# Shaping a nanobody against a Rhodococcus Aha1-like protein

The target is a Rhodococcus protein with an Activator of Hsp90 ATPase homologue 1/2-like C-terminal domain. The binder is a 126-residue nanobody.

Target sequence: MDASSSITRTVVVNAPRSAVWAAITDPDKISQWFGQRTSLDLSVGGKAAFTWDEHGTARAVVTEVDEPNTFGFRWAADMDADPVIGNSTLVRFTLSEHASGTELTVVETGFDTLDRDVADQKRAREGNVQGWHAELDELVAYLHGVKA

Starting nanobody: QVQLVESGGGLVQAGDSLRLSCAASGRGFVARAMGWFRQALGKEREFVAVIYGISRITYYTDSVKGRFTISRDNAKNTVYLQMNSLKPEDTAVYYCARRVPGLFRLADDPDAYDYWGQGTQVTVSS

Predicted complex (target, then binder):
């Protein structure tokens, strides 16, 4: 796996796996840490939309649901676009047991499949590296009851 | 709402150190990435550094790597910028900023930030 074409980020949350699962799959809970409004049909092929006011909507199609272990989707690299091959990347959350609660790993792949030159593919990846830093900090704060 | 107040600026000689502080009031400091930008006379505002809230991951613009250190004290809702080995090129107004929650943008993009302080002047004489 080429590290320059993928992102892997792992956090440990002091919460049971069922709570972490709900936080990443219940639209009302997703909206507490990931964008401001969420719609999600939680089934393979279902549509998802994550909205940041004044910035747009990230549109996605659900690719995996294995409750309470794995949730995945393919989402468009550009706001307000429908995800297709060439304009999208694949996101997968996996949850596992940890002595201190739950280990959550997010993997995003396919930046090298974007229909852009290599420099722009790297910029897209780096933007999402920094995005996952921010979003996972928000998720941890949300699950630990730290008010934003 | 949220207010950010910078302090610690001043006039120093090349080679000196300064420590800037940014006190945040309002909610949402702990989870939020916080950044420093600077604006020299006649130039656009440029990114200096960012620190993420819980993970404490940091990024720096190339011209300050090894000389500047960003840090935070979440109990005091305060972000710091330790500036060592100051150069005349570091002369600018320094602004503290808070990152928009969860926005997937590079840290050097000013549009990634929703609140800004009023700035503190740093002047480095040769």
């Amino acid at each position: 796996m080429d590290a320059s074409s993928s992102i892997t980020r792992t956090v440990v949350v002091n919460a049971p796996r069922s709570a972490v699962w709900a936080a990443i799959t219940d639209p009302d809970k997703i909206s507490q840490w990931f964008g401001q409004r969420t719609s999600l049909d939680l089934s393979v092929g279902g549509k998802a939309a994550f909205t940041w006011d004044e910035h747009g909507t990230a549109r996605a199609v659900v690719t995996e649901v294995d409750e309470p272990n794995t949730f995945g989707f393919r989402w468009a690299a550009d706001m307000d676009a429908d995800p297709v091959i060439g304009n999208s990347t694949l996101v997968r959350f996996t949850l596992s047991e940890h002595a201190s609660g739950t280990e959550l790993t997010v993997v995003e792949t396919g930046f090298d499949t974007l229909d852009r030159d290599v420099a722009d593919q790297k910029r897209a990846r780096e933007g999402n590296v920094q995005g996952w830093h921010a979003e996972l900090d928000e998720l941890v704060a949300y699950l630990h009851g730290v008010k934003a | 709402q949220v207010q950010l107040v910078e302090s610690g600026g001043g006039l120093v000689q090349a080679g000196d150190s300064l420590r800037l502080s940014c006190a945040a009031s309002g909610r949402g400091f702990v989870a939020r990435a916080m950044g420093w930008f600077r604006q020299a006379l006649g130039k656009e505002r440029e990114f200096v550094a960012v620190i993420y809230g819980i993970s404490r991951i940091t990024y720096y613009t190339d011209s300050v790597k090894g000389r500047f250190t960003i840090s935070r004290d979440n109990a005091k809702n305060t972000v710091y910028l330790q500036m060592n080995s100051l150069k005349p090129e570091d002369t600018a107004v320094y602004y503290c900023a808070r990152r928009v929650p969860g926005l997937f943008r590079l840290a050097d993009d000013p549009d990634a930030y929703d609140y800004w302080g009023q700035g503190t002047q740093v002047t480095v004489s040769s």

The site includes a helical stretch of the target from Arg123 to Ala141, the nearby aromatic residues Phe34, Trp52, His55 and Trp75, and the chain's tail. Numbering runs sequentially along each chain rather than following an antibody scheme.

All structures and outcomes here come from comparing predicted complexes, and none is measured.

## 1. What does G28N + L103I do?

Predicted affinity is about level with the starting design, which remains the best design so far. In the binder's CDR1, Gly28 makes a backbone hydrogen bond to target Ala148, whereas Asn28 only brushes the tail. In CDR3, Ile103 keeps the leucine's contact with target His55 but loses Trp52. Neither lost contact seems essential.

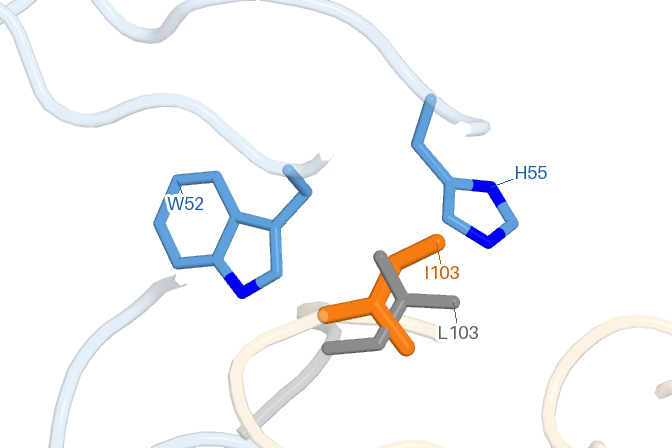
L103I beside target Trp52 and His55, with the old side chain in gray, the new one in orange and target residues in blue. The close-ups each come from a single predicted structure, whose polar contacts are dashed; the text counts only contacts that most of the models share.

## 2. How does Y52F + V100A fare?

The pair is predicted to stabilize the complex and is carried forward. In CDR2, Phe52 rests against target Gln130, His133 and Ala134 as the tyrosine does, without the hydrogen bond to the Gln130 backbone. In CDR3, Ala100 gives up the valine's faint contact with target His55. The hydroxyl appears dispensable, but the contacts do not explain the gain or show which change supplies it.

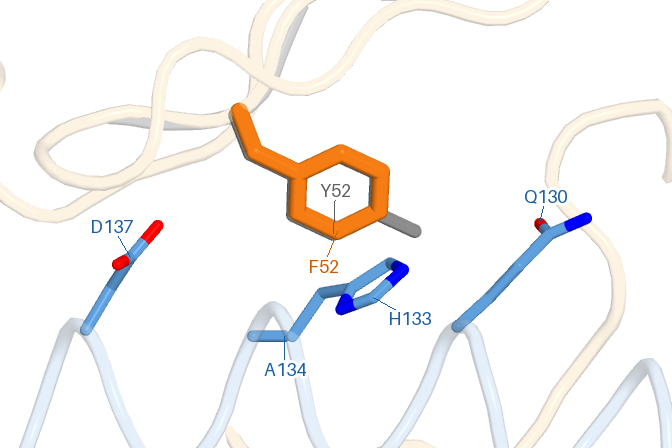
Y52F with target Gln130, His133, Ala134 and Asp137.

## 3. What happens with R99K?

Predicted affinity falls, so Arg99 stays. This CDR3 arginine grazes target Gln130, Gly131 and Ala134, while lysine finds no lasting partner. Further along the loop, Leu103 trades target His55 for Phe34, Trp52 and Trp75, and Phe104 loses Asn128 and Gly131. Since the charge is unchanged, arginine's longer, flat-ended side chain may help position the loop.

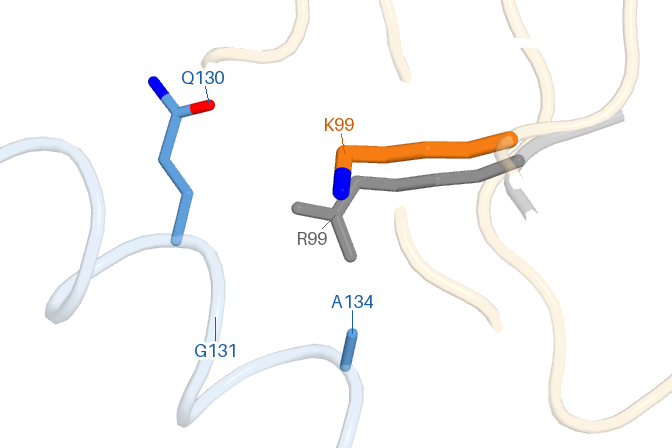
R99K with target Gln130, Gly131 and Ala134.

## 4. Where does Y59S + R105N land?

It scores far below the best design so far. Tyr59 in CDR2 lies against target Gln130 and His133 and hydrogen-bonds to the histidine, and the small serine keeps none of this. In CDR3, Asn105 skims target Gly127 and Gln130 much as arginine does. Losing the tyrosine is the likelier cause, though this candidate does not isolate it.

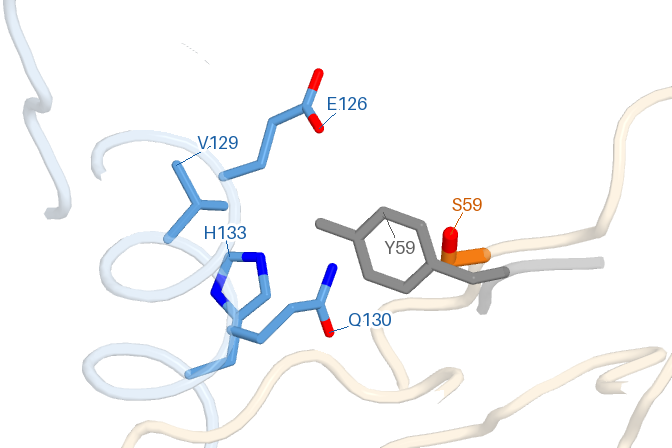
Y59S with target Glu126, Val129, Gln130 and His133.

## 5. What is the effect of P101R?

Predicted affinity rises, and this becomes the best design so far. The CDR3 proline has only glancing contact with target Trp52, Glu135 and Glu138. Arg101 leans on Trp33 and Glu138, forms a salt bridge with that glutamate and hydrogen-bonds to the Gly35 backbone. A long, positive hydrogen-bond donor suits an acid flanked by backbone carbonyls, which probably outweighs the lost bond between binder Gly102 and target Glu135.

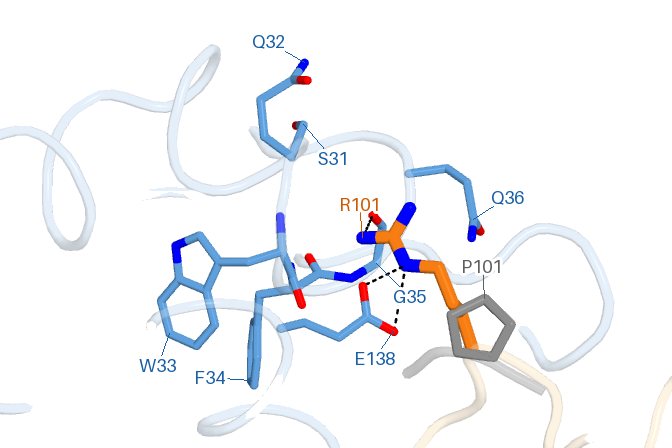
P101R with target Ser31 through Gln36 and Glu138.

## 6. How does I54L + I57V compare?

This candidate comes out behind in the prediction and is dropped. Both CDR2 residues keep their partners: Leu54 meets target Asp137, Val140 and Ala141, and Val57 meets His133. However, binder Tyr59 loses its hydrogen bond to His133. Even similar hydrophobic side chains may alter how the loop sits on the helix.

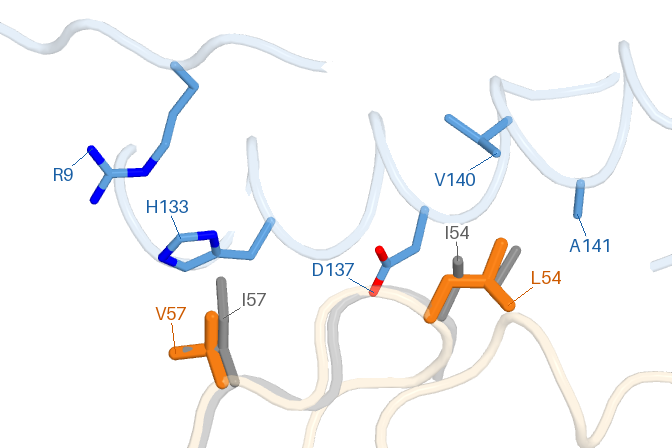
I54L + I57V with target Arg9, His133, Asp137, Val140 and Ala141.

## 7. What comes of R27E + F52I?

The pair is predicted to destabilize the complex greatly. In CDR1, Glu27 retains only a trace of the arginine's contact with target Ala148. Ile52 keeps target His133 and Ala134 but exchanges Gln130 for Asp137. Its CDR2 neighbours loosen too: Gly53 loses its backbone bond to Asp137, Ile54 leaves Val140, and Tyr59 no longer rests on His133. New backbone bonds from CDR3 apparently cannot compensate.

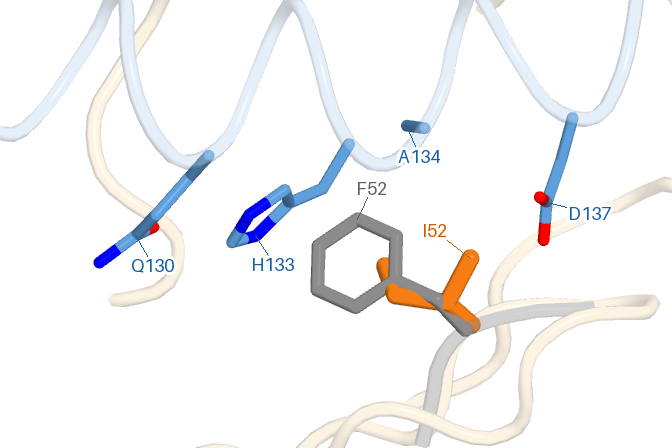
F52I with target Gln130, His133, Ala134 and Asp137.

## 8. What about A100F?

Predicted affinity is essentially unchanged, and Ala100 is kept. The alanine has no regular partner, whereas phenylalanine reaches target Glu54 and His55. Extra contact need not help, perhaps because a nonpolar ring gains little against these polar residues.

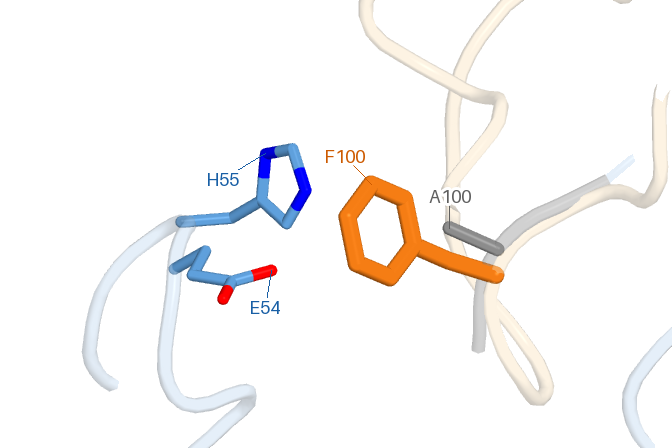
A100F with target Glu54 and His55.

## 9. How does F52I + I57V turn out?

It scores far below the best design so far. Val57 still touches target His133, while Ile52 again swaps Gln130 for Asp137. Once more, binder Gly53 loses its bond to Asp137 and Ile54 loses Val140. The same pattern with a different companion change suggests that isoleucine, branched close to the backbone, fits poorly at 52.

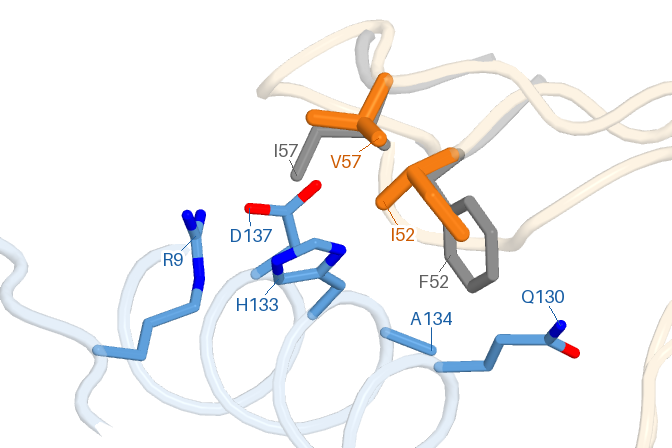
F52I + I57V with target Arg9, Gln130, His133, Ala134 and Asp137.

## 10. What does F52L do alone?

Predicted affinity falls, so Phe52 stays. Leucine touches target His133 and Asp137 but gives up the ring's contacts with Gln130 and Ala134. Binder Tyr59, Arg27 and Arg101 also lose contact area. Hydrophobicity alone seems insufficient here, and a flat ring probably covers this face of the helix better.

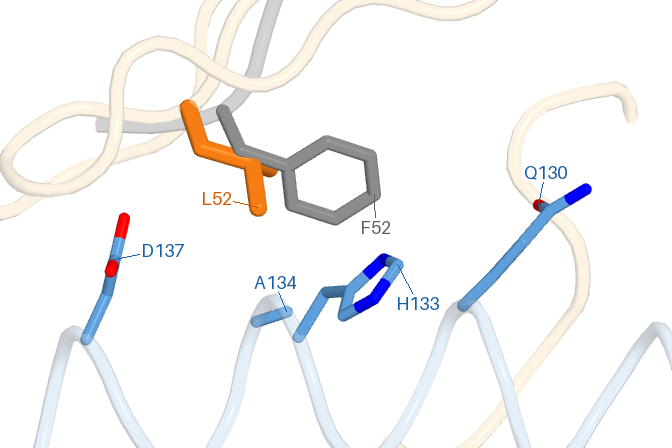
F52L with target Gln130, His133, Ala134 and Asp137.

## 11. What follows from I54E?

The change is predicted to destabilize the complex and is not kept. Binder Ile54 covers target Asp137, Val140 and Ala141, with a backbone hydrogen bond to the aspartate. Glutamate loses that bond and only grazes Asp137 and Val140. A negative charge is probably unwelcome beside an acid and a small nonpolar patch.

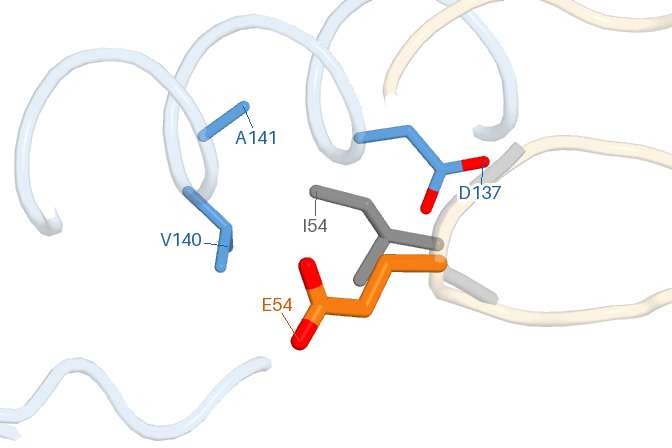
I54E with target Asp137, Val140 and Ala141.

## 12. How does D111A affect the complex?

It scores about the same as the best design so far, which stands. Neither aspartate nor alanine at this CDR3 position engages the target consistently, so the charge seems to matter little. A backbone bond appears between binder Gly102 and target Glu135, without evident benefit.

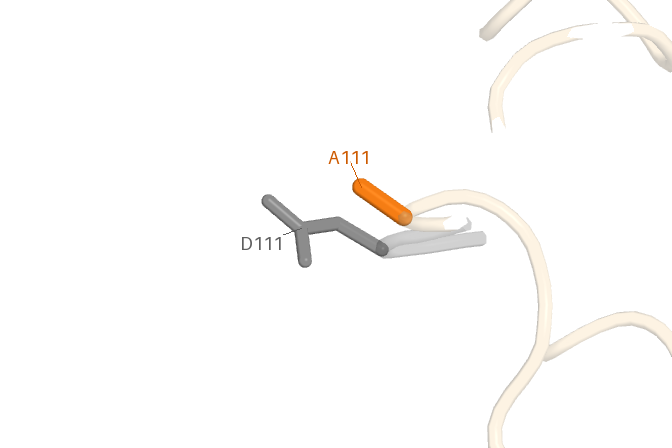
D111A, with no target residue near enough to be drawn.

## 13. What is the result of L103Y + R105G?

The pair comes out ahead in the prediction and is carried forward. Tyr103 lies against target His55, where Leu103 meets Trp52, and Gly105 stays in light contact, like the arginine. The binder gains backbone hydrogen bonds from Gly102 to target Glu54 and from Phe104 to His55, while Arg101 leaves Trp33 and Phe104 leaves Phe34. Glycine's flexibility and the new ring may let CDR3 settle differently, but their contributions cannot be separated.

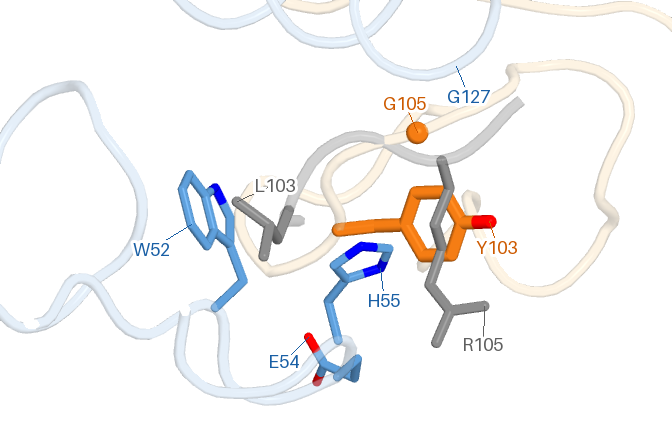
L103Y + R105G with target Trp52, Glu54, His55 and Gly127, the old binder laid onto the new pose.

## 14. How does Y103W + G105R perform?

Predicted affinity falls, and Tyr103 and Gly105 remain. Trp103 leaves target His55 for the pocket formed by Phe34, Trp52, Trp75, Gly131, Trp132 and Glu135, much of it normally occupied by binder Phe104. That phenylalanine now reaches target Met79, and Arg105 has no stable contact. Binder Phe52 also loses Gln130, and Arg101 its bond to Ser31. The large indole may compete with its neighbour and distort the loop.

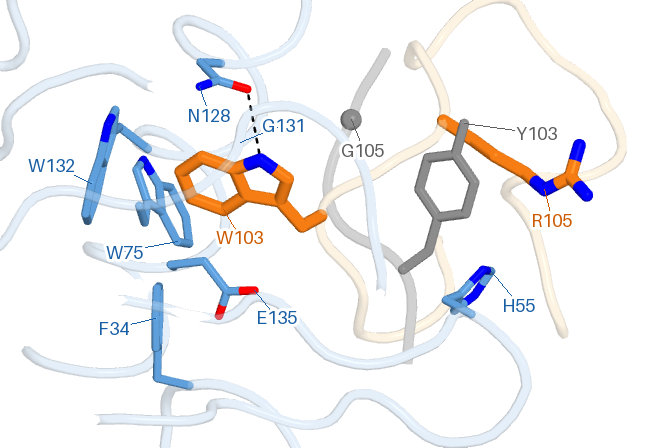
Y103W + G105R with target Phe34, His55, Trp75, Asn128, Gly131, Trp132 and Glu135.

## 15. Where does S55K + R101Y stand?

It scores far below the best design so far. The changes remove binder Ser55, which hydrogen-bonds to target Asp137, and Arg101, which here pairs with Glu138 and bonds to the backbone of Ser31, Gln32 and Gly35. The prediction cannot place this candidate reliably, so its contacts are unknown. Either polar anchor, or both, could account for the drop.

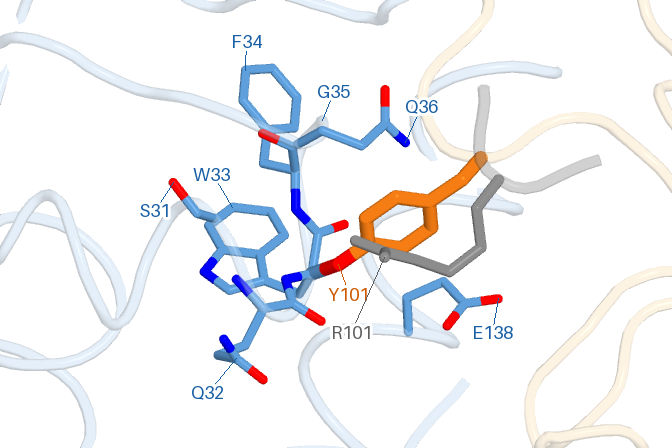
R101Y with target Ser31 through Gln36 and Glu138.

## 16. What happens with F104Y?

The change is predicted to destabilize the complex, so Phe104 stays. The CDR3 phenylalanine nestles among target Trp52, His55, Trp75, Asn128, Gly131, Trp132 and Glu135. Tyrosine trades these for Met79, and the backbone bonds to target Glu54 and His55 disappear. The pocket seems to lack room or a partner for the added hydroxyl.

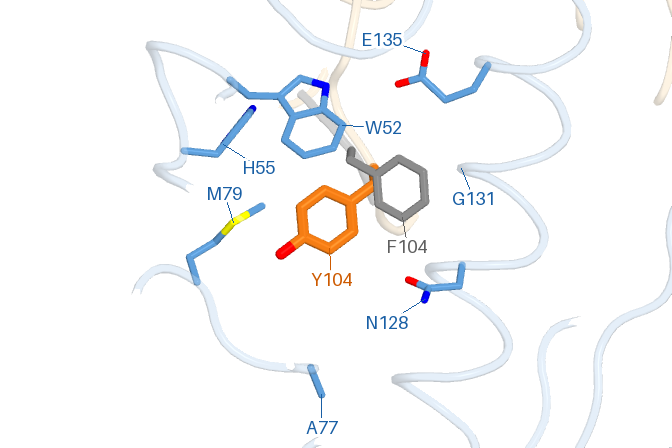
F104Y with target Trp52, His55, Ala77, Met79, Asn128, Gly131 and Glu135.

## 17. How does I54V + Y59F fare?

Predicted affinity falls sharply, and the pair is dropped. The shorter Val54 holds target Asp137 but no longer reaches Val140 or Ala141. Phe59 keeps its ring against target Gln130 and His133 but cannot make the hydrogen bond. CDR3 also loses its backbone bonds to target Glu54 and His55. Each change removes a contact, and their shares of the loss are unknown.

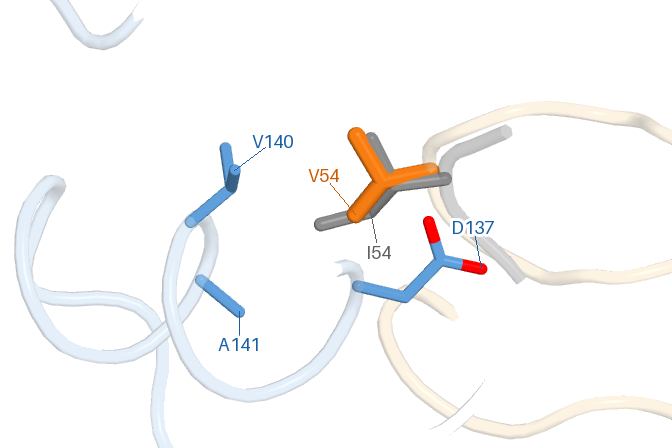
I54V with target Asp137, Val140 and Ala141.

## What does this target want from a binder?

The best design overall is candidate 13, carrying Y52F + V100A + P101R + L103Y + R105G. It scores far above the starting nanobody, with a confidently predicted interface.

Final sequence: QVQLVESGGGLVQAGDSLRLSCAASGRGFVARAMGWFRQALGKEREFVAVIFGISRITYYTDSVKGRFTISRDNAKNTVYLQMNSLKPEDTAVYYCARRARGYFGLADDPDAYDYWGQGTQVTVSS

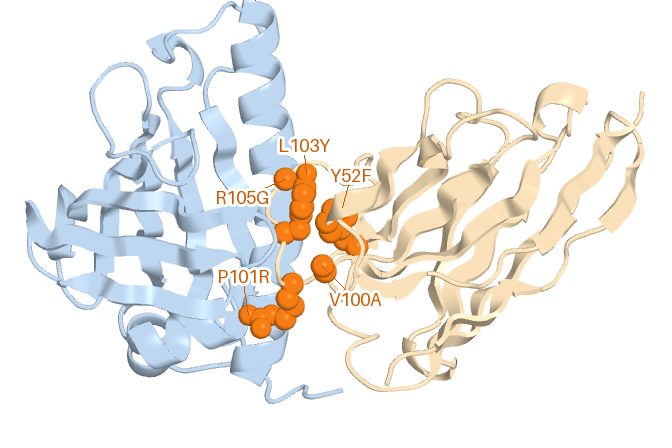
The final complex, with the target in pale blue, the binder in pale orange and side chains that differ from the start as orange spheres.

In CDR2, the predictions favor a close fit along the target's helix: an aromatic ring at 52, Ile54 over Val140 and Ala141, and Ile57 and Tyr59 against His133. Positions 53 to 55 hydrogen-bond to target Asp137. The evidence for Ser55, Ile57 and Tyr59 comes only from paired changes.

In CDR3, they favor Phe104 in the aromatic pocket and Arg101 beside target Glu138, which binder Arg32 also engages. Arg99 is preferred to lysine, and Tyr103 with Gly105 accompanies a backbone pairing with target Glu54 and His55. Positions 100 and 111 look tolerant of the substitutions tried.

The predictions disfavor aliphatic residues at 52, an acid at 54, tyrosine at 104, and Trp103 together with Arg105. Candidates that lose the Tyr59 hydrogen bond also come out behind, so the safer course is to preserve it along with the rest of CDR2's fit.